Designing a nanobody against the microsporidian protein ECU08_1425

Target, ECU08_1425: MLRLLDIPVEGRTVYSFGKVRDKLENGKYEVSFREKTIIITTDRRLSIGSWIRMYGTFKSGVLRTIFVGELDGVDINLLEKAVRYVACRRKI

Starting nanobody, numbered sequentially along the chain like the target: DVQLVESGGGLVQPGGSLRLSCAASGDTFDIVLMGWYRQAPGKQRELVATISAVGDTSYADSVKGRFTISRDNAKNTVYLQMNSLRPEDTAVYYCNALNLGRGDALDFYWGQGTLVTVSS

Folding the sequences together gives this model.
Amino acid sequence: MLRLLDIPVEGRTVYSFGKVRDKLENGKYEVSFREKTIIITTDRRLSIGSWIRMYGTFKSGVLRTIFVGELDGVDINLLEKAVRYVACRRKI
Amino acid sequence: DVQLVESGGGLVQPGGSLRLSCAASGDTFDIVLMGWYRQAPGKQRELVATISAVGDTSYADSVKGRFTISRDNAKNTVYLQMNSLRPEDTAVYYCNALNLGRGDALDFYWGQGTLVTVSS
């Protein structure tokens, strides 16, 4: 079962990846994945249009990131397919 | 943990060929991607080629048609066949693996690198 970000839940720790869509004020970025858009906070400078992996806690409508890393160059469709395959294999 | 060991780097003339190898050992069952990055002096590391657990491949535009990534599943080894080498391919080449860890976090593993020099 893939446990990437599907539904943000207040106070839940989340690990996922998404595309940086816009830079907002006060260390915030708009990030999208699978037609969902969330707001994250980070001390990192992120490139608009880049894919990132992120880990943090969803609180008050914002993912407060503990870790952010760029996935520059990685084919995201290829990555998602491989993650689903490996995750399904683990259930055996 | 995953351990990666690269080999196959060296000095080659422009137009020549090299084959890089990357042997993976340890907890390799959950590797989702393997691939090659390269870093030339004074430049940022860039992705060259990837191969996924499903067998899908992807290449940087600068190497398409010249480089081929492949896998030997029996040996847990990934290869990069580099043909028609150019001086701009000179770099340290790093094997990379992306592992699906506990809690579905993605863990990155890097080899120590192998130097490829294409002399002009």

All structures and binding effects described here were computed, and none was measured.

Candidate 1. Alanine in place of the binder's Ser52, with isoleucine in place of Gly103, did not move predicted binding. Ala52 rested against the target's Leu78 as serine had, suggesting that the hydroxyl mattered little. Ile103 reached the target's Tyr55 without net benefit, and the starting design remained the current lead.

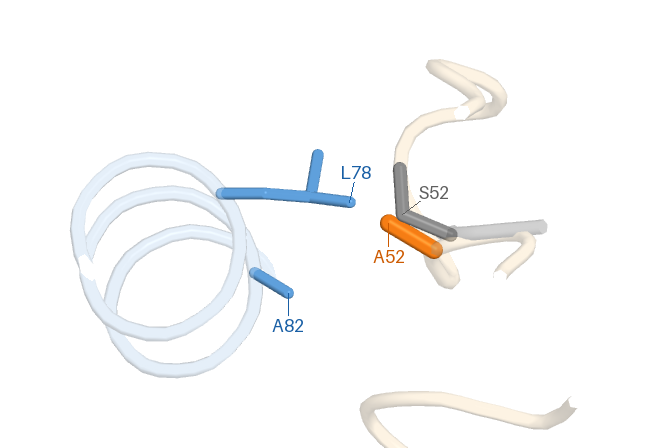
Alanine in place of Ser52 near target Leu78 and Ala82, with the old side chain gray, the new one orange and target residues blue. These views use one predicted model apiece and draw its polar contacts as dashes; a bond that most other predictions lack is treated as absent in the text.

Candidate 2. Valine in place of Ala53, glutamate in place of Leu100 and tryptophan in place of Gly103 left a weaker predicted binder, which was dropped. No reliable pose emerged. Leu100 had lain against the target's Val83, Val86 and Ala87, a greasy patch that would poorly suit a charge, though either other edit could have contributed.

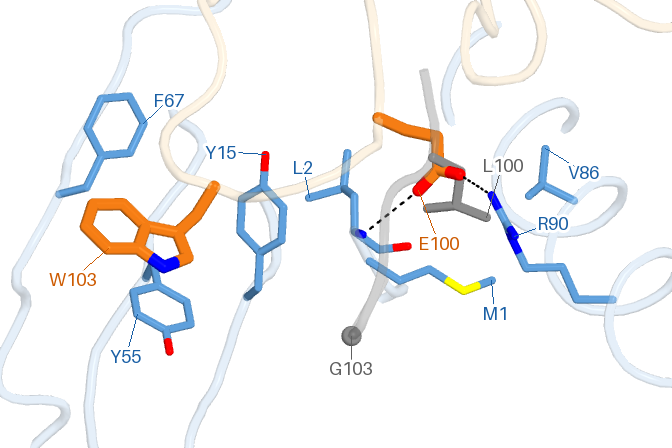
Glutamate at 100 and tryptophan at 103, with target Tyr15, Tyr55, Val86 and Arg90.

Candidate 3. Isoleucine in place of Phe29, glycine in place of Asp56 and arginine in place of Gly103 likely left complex formation unaffected, so the lead stood. Ile29 kept the hydrogen bond to the target's Arg89, which used the binder's backbone. Gly56 gave up a salt bridge to the target's Lys81, apparently a dispensable one, and Arg103 found no steady partner.

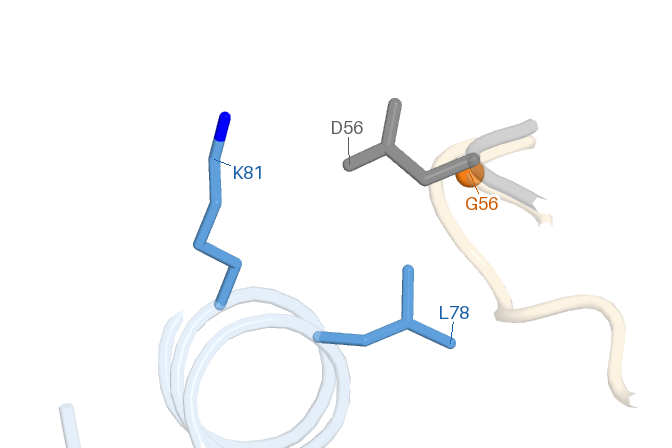
Glycine in place of Asp56, with target Leu78 and Lys81.

Candidate 4. With asparagine in place of Asp30 and tyrosine in place of Phe108, the binder was predicted to match the current lead, which stayed. A hydrogen bond from Asn30 replaced the salt bridge to the target's Arg90, so a neutral polar partner seemed adequate here. Tyr108 only grazed the target's Arg53, where phenylalanine had packed.

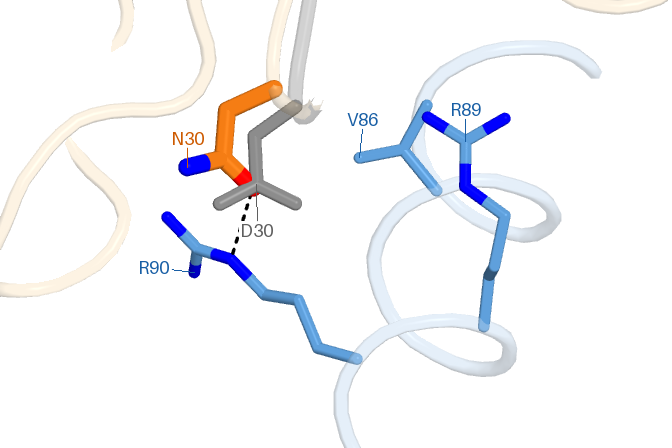
Asparagine in place of Asp30, with target Val86, Arg89 and Arg90.

Candidate 5. Threonine in place of Asp30, leucine in place of Ile31 and tyrosine in place of Phe108 impaired predicted binding and were not kept. The complex could not be modelled with confidence. Since Tyr108 had just been tolerated, suspicion fell on the two CDR1 edits, beside the target's Val86 and Arg90.

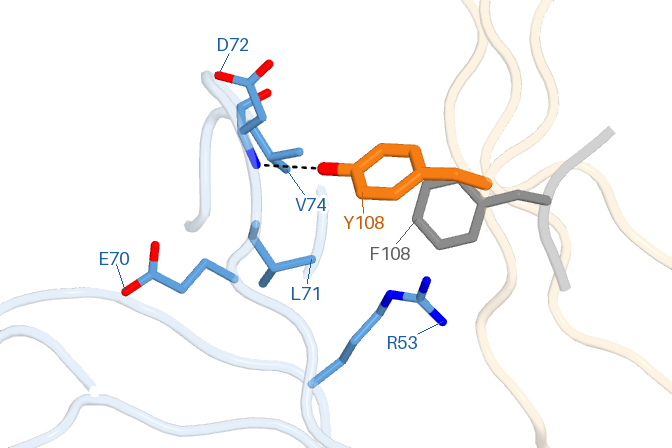
Tyrosine in place of Phe108, with target Arg53, Leu71 and Val74.

Candidate 6. Serine in place of Phe29, threonine in place of Gly101 and glycine in place of Asp104 left an equally good binder in the prediction, and the lead was unchanged. Positions 29 and 101 kept their backbone hydrogen bonds to the target's Arg89 and Arg90. Asp104's salt bridge to Arg90 vanished at no net cost, perhaps because Asp30 still served that arginine.

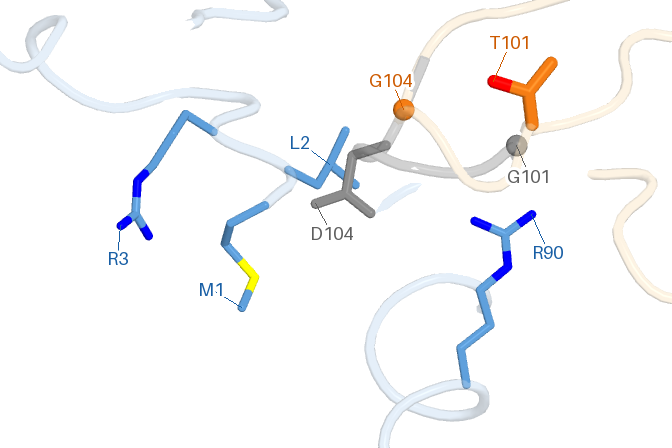
Glycine at 104 and threonine at 101, with target Leu2, Arg3 and Arg90.

Candidate 7. Proline in place of Ala105 and threonine in place of Leu106 likely favored complex formation, and this became the current lead. The pose shifted. Pro105 lay against the target's Tyr55 and Phe67, aromatic partners well suited to its ring. Thr106 lost leucine's nonpolar contacts but kept a backbone bond to the target's Arg53, while the binder's Leu98 gained packing on Arg53 and Leu100 on target Tyr15. The benefit may have come from this reseating of CDR3 as a whole.

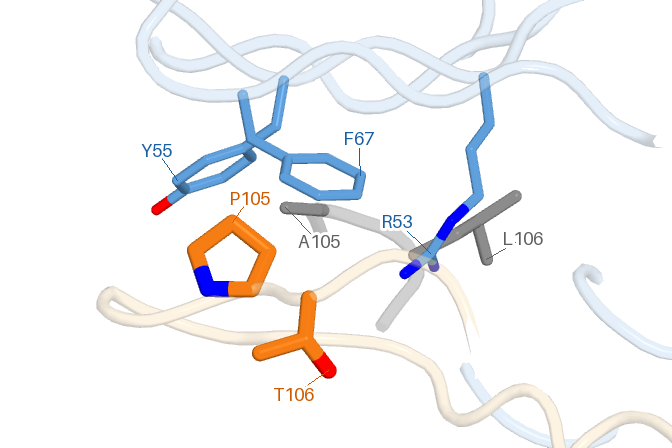
Proline at 105 and threonine at 106, with target Arg53, Tyr55 and Phe67 and the old binder laid onto the new pose.

Candidate 8. The binder with glutamine in place of Asp30 and methionine in place of Gly103 was predicted to be weaker than the current lead and was set aside. Gln30 still touched the target's Arg90, but formed neither aspartate's salt bridge nor the hydrogen bond seen with asparagine. That loss may have outweighed Met103's new packing on the target's Tyr15 and Tyr55.

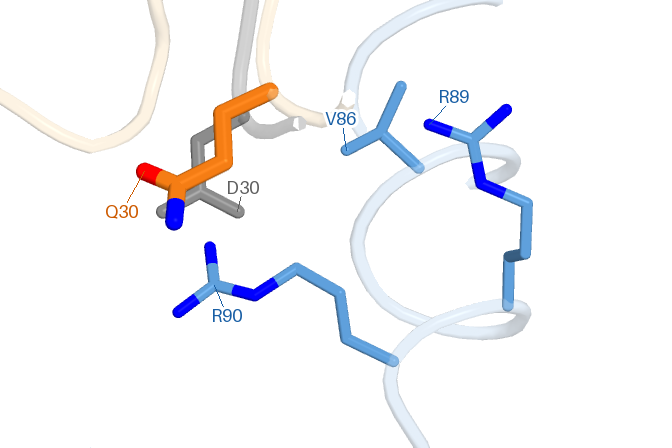
Glutamine in place of Asp30, with target Val86, Arg89 and Arg90.

Candidate 9. Tyrosine in place of Thr50 and valine in place of Asp56 severely impaired predicted binding and were discarded. No trustworthy pose was found. Both positions had sat by the target's Leu78. Since losing Asp56's charge had been tolerated earlier, crowding by tyrosine or the branched valine seemed more plausible.

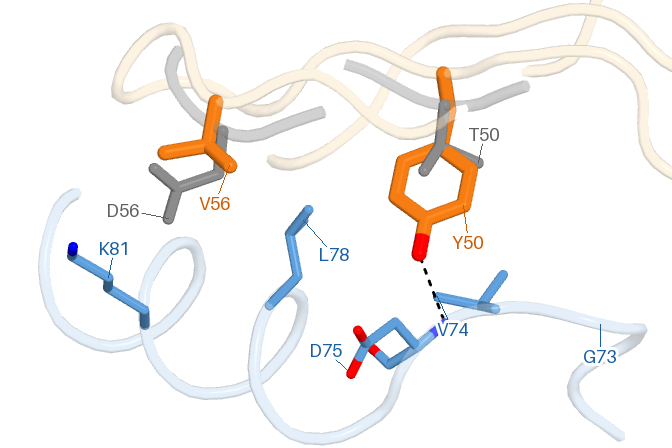
Tyrosine at 50 and valine at 56, with target Asp75, Leu78 and Lys81.

Candidate 10. Glutamine in place of Phe29, phenylalanine in place of Arg102 and glycine in place of Phe108 left a stronger predicted binder, the new lead. Arg102 had held a positive charge close to the target's Arg90, whereas Phe102 settled against the target's Leu2, Tyr15 and Tyr55. Trading repulsion for aromatic packing was a plausible cause, though not tested alone. Gln29 kept the backbone bond to target Arg89, and Phe108 had had little contact left to lose.

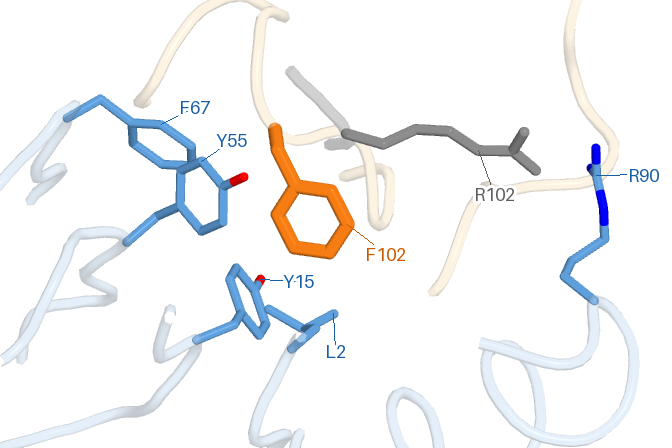
Phenylalanine in place of Arg102, with target Leu2, Tyr15, Tyr55 and Arg90.

Candidate 11. Alanine in place of Ser58 and isoleucine in place of Leu100 likely made no difference to complex formation and were not adopted. Position 58 only brushed the target's Leu78 either way. Ile100 kept leucine's nonpolar contacts and added the target's Leu2 and Ile92, while the binder's Pro105 lost a backbone bond to target Arg53.

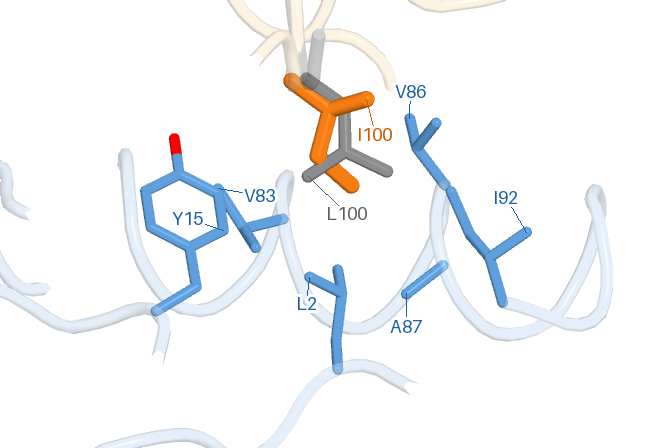
Isoleucine in place of Leu100, with target Tyr15, Val83, Val86 and Ile92.

Candidate 12. With isoleucine in place of Val54 and asparagine in place of Thr106, predicted binding was comparable to that of the current lead, which stayed. Ile54 added contact with the target's Ala82. Asn106 exchanged hydrogen bonds to the target's Arg44 and Arg53 for one to the backbone of Val68, seemingly an even trade.

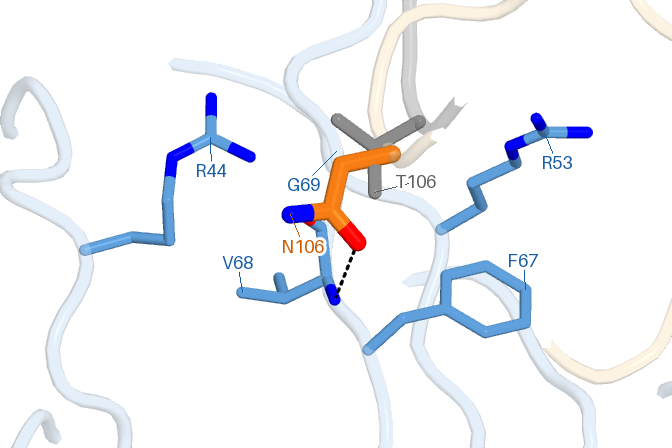
Asparagine in place of Thr106, with target Arg44, Arg53, Phe67 and Val68.

Candidate 13. Tyrosine in place of Leu33 and serine in place of Asp56 sharply reduced predicted binding and went no further. The binder's placement became uncertain. Leu33 had fitted against the target's Val74 and Leu79, where a larger ring with a hydroxyl may not fit. Position 56 had already accepted glycine, making serine the less likely culprit.

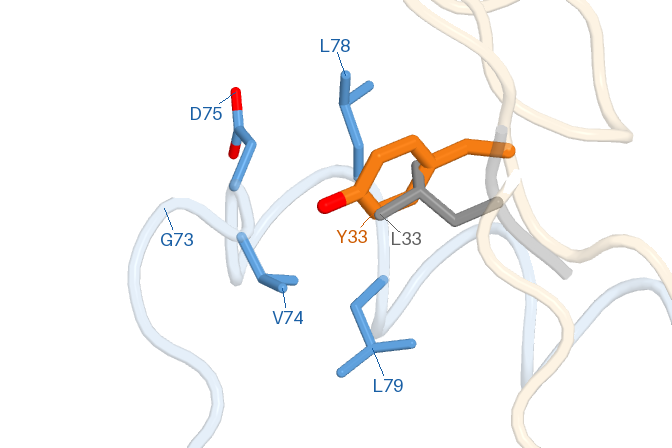
Tyrosine in place of Leu33, with target Val74, Leu78 and Leu79.

Candidate 14. Tryptophan in place of Asp30 and methionine in place of Phe102 left a far weaker predicted binder, with no dependable pose, and were dropped. The edits removed both the charge paired with the target's Arg90 and the ring lying against its Tyr15 and Tyr55. Either loss could have mattered.

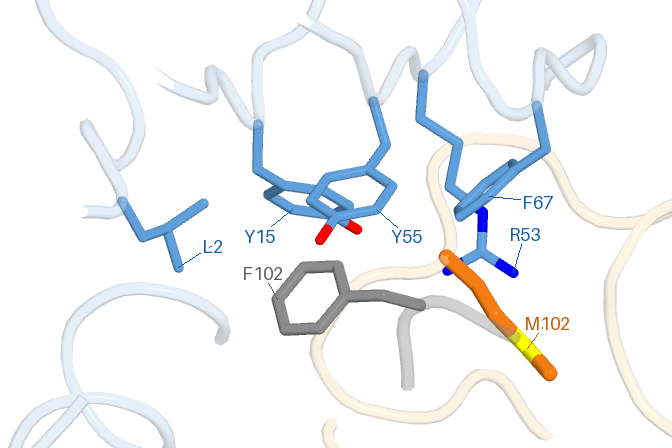
Methionine in place of Phe102, laid onto the earlier pose, with target Tyr15, Tyr55 and Phe67.

Candidate 15. Asparagine in place of Asp30, serine in place of Val32 and phenylalanine in place of Asn99 likely disfavored complex formation strongly and were rejected. No convincing pose remained. Asn30 had been tolerated before, which pointed to the other two edits. Serine would poorly replace Val32 among the target's Leu79, Ala82, Val83 and Val86, and phenylalanine might have disturbed position 99's backbone bond to target Arg53.

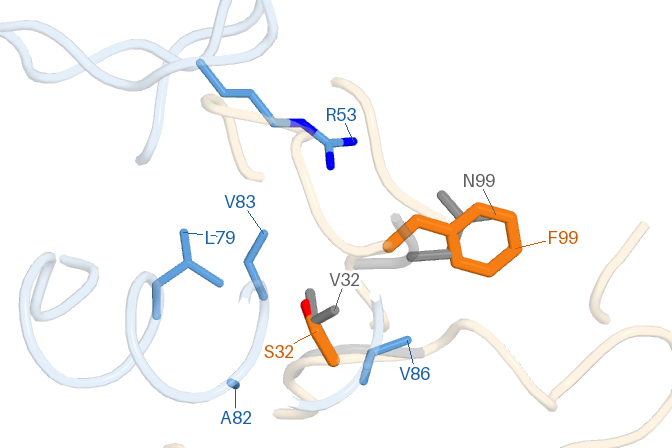
Serine at 32 and phenylalanine at 99, laid onto the earlier pose, with target Arg53, Leu79, Val83 and Val86.

Candidate 16. The binder with glycine in place of Asp104 and leucine in place of Thr106 was predicted to be stronger than the current lead and replaced it. Position 104 had no steady contact before or after. Leu106 lost the hydrogen bond to the target's Arg44 but still met Phe67 and Arg53, and the backbone of the binder's Leu100 gained a bond to Arg53. Other contacts were lost, so these changes did not clearly explain the gain.

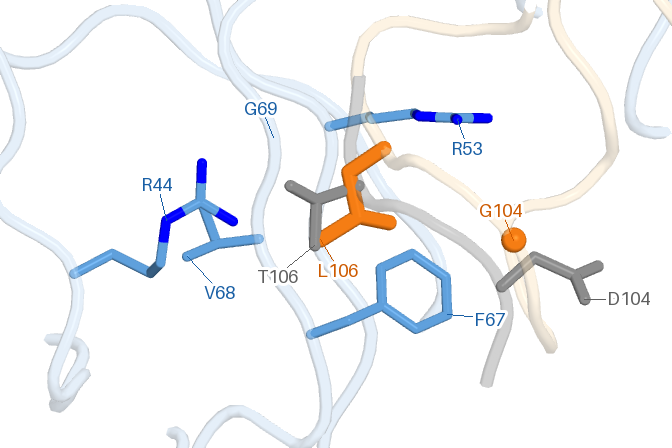
Leucine at 106 and glycine at 104, with target Arg44, Arg53 and Phe67.

Candidate 17. Phenylalanine in place of Ser58, glutamine in place of Asn99 and leucine in place of Phe102 greatly impaired predicted binding and were not kept. Phe58 reached the target's Asp75, but Leu102 held only Tyr55, where phenylalanine had also met Tyr15 and Phe67. Binder positions 99 and 100 lost their backbone bonds to the target's Arg53, and 100 its bond to Tyr15, suggesting that CDR3 had loosened.

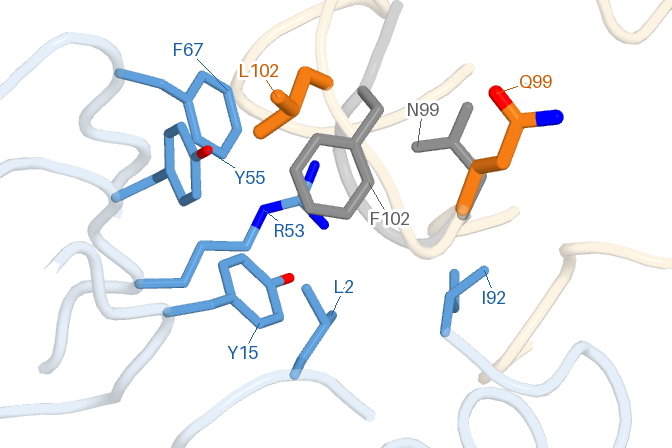
Leucine at 102 and glutamine at 99, with target Tyr15, Arg53, Tyr55 and Phe67.

Candidate 18. Histidine in place of Asp30 and isoleucine in place of Leu100 left a much weaker predicted binder, so the lead stood. His30 touched the target's Arg90 without a salt bridge, and the binder's Gln29 lost its bond to target Arg89. Ile100 packed more widely but lost the backbone bonds to the target's Tyr15 and Arg53. Isoleucine had been tolerated in candidate 11, so histidine or the altered CDR3 context may have been responsible.

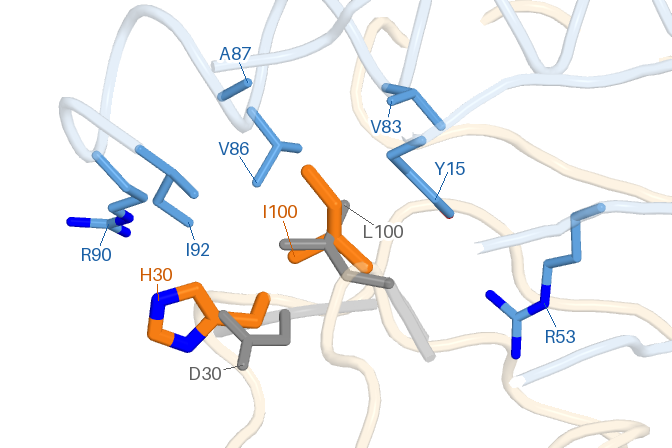
Histidine at 30 and isoleucine at 100, with target Tyr15, Arg53, Val86 and Arg90.

Candidate 16 was the best design overall, with a confidently modelled interface and far better predicted binding than the start. It carried Gln29, Phe102, Gly104, Pro105 and Gly108, with position 106 back at leucine.

Final sequence: DVQLVESGGGLVQPGGSLRLSCAASGDTQDIVLMGWYRQAPGKQRELVATISAVGDTSYADSVKGRFTISRDNAKNTVYLQMNSLRPEDTAVYYCNALNLGFGGPLDGYWGQGTLVTVSS

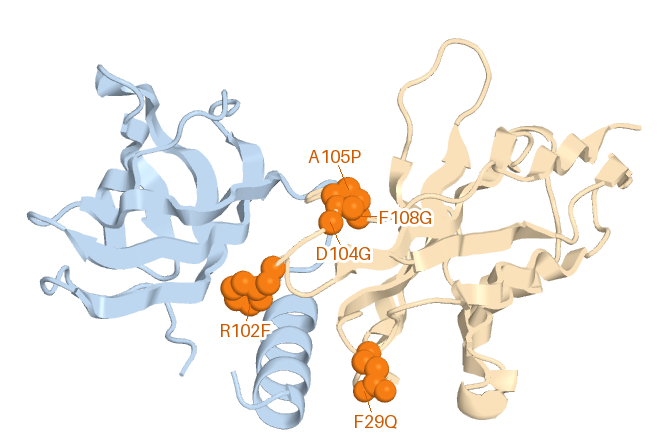
The final complex, with the target pale blue, the binder pale orange and side chains that differ from the start as orange spheres.

The predictions favored nonpolar side chains of modest size at binder positions 32, 33 and 100, facing the target's Val74, Leu79, Ala82, Val83 and Val86. They favored phenylalanine at 102, against the target's Tyr15, Tyr55 and Phe67, and a CDR3 with Pro105 whose backbone at 99, 100 and 106 could hydrogen-bond to target Arg53. Aspartate was the safest partner at 30 for the target's Arg90, with asparagine tolerated once. Binder positions 29, 104 and 108 were more forgiving.

The predictions argued against tyrosine at 33 or 50, serine at 32, a charge at 100, larger residues at 30 or 99, and giving up the ring at 102. Each of these came with other edits, so the individual blame remained an inference.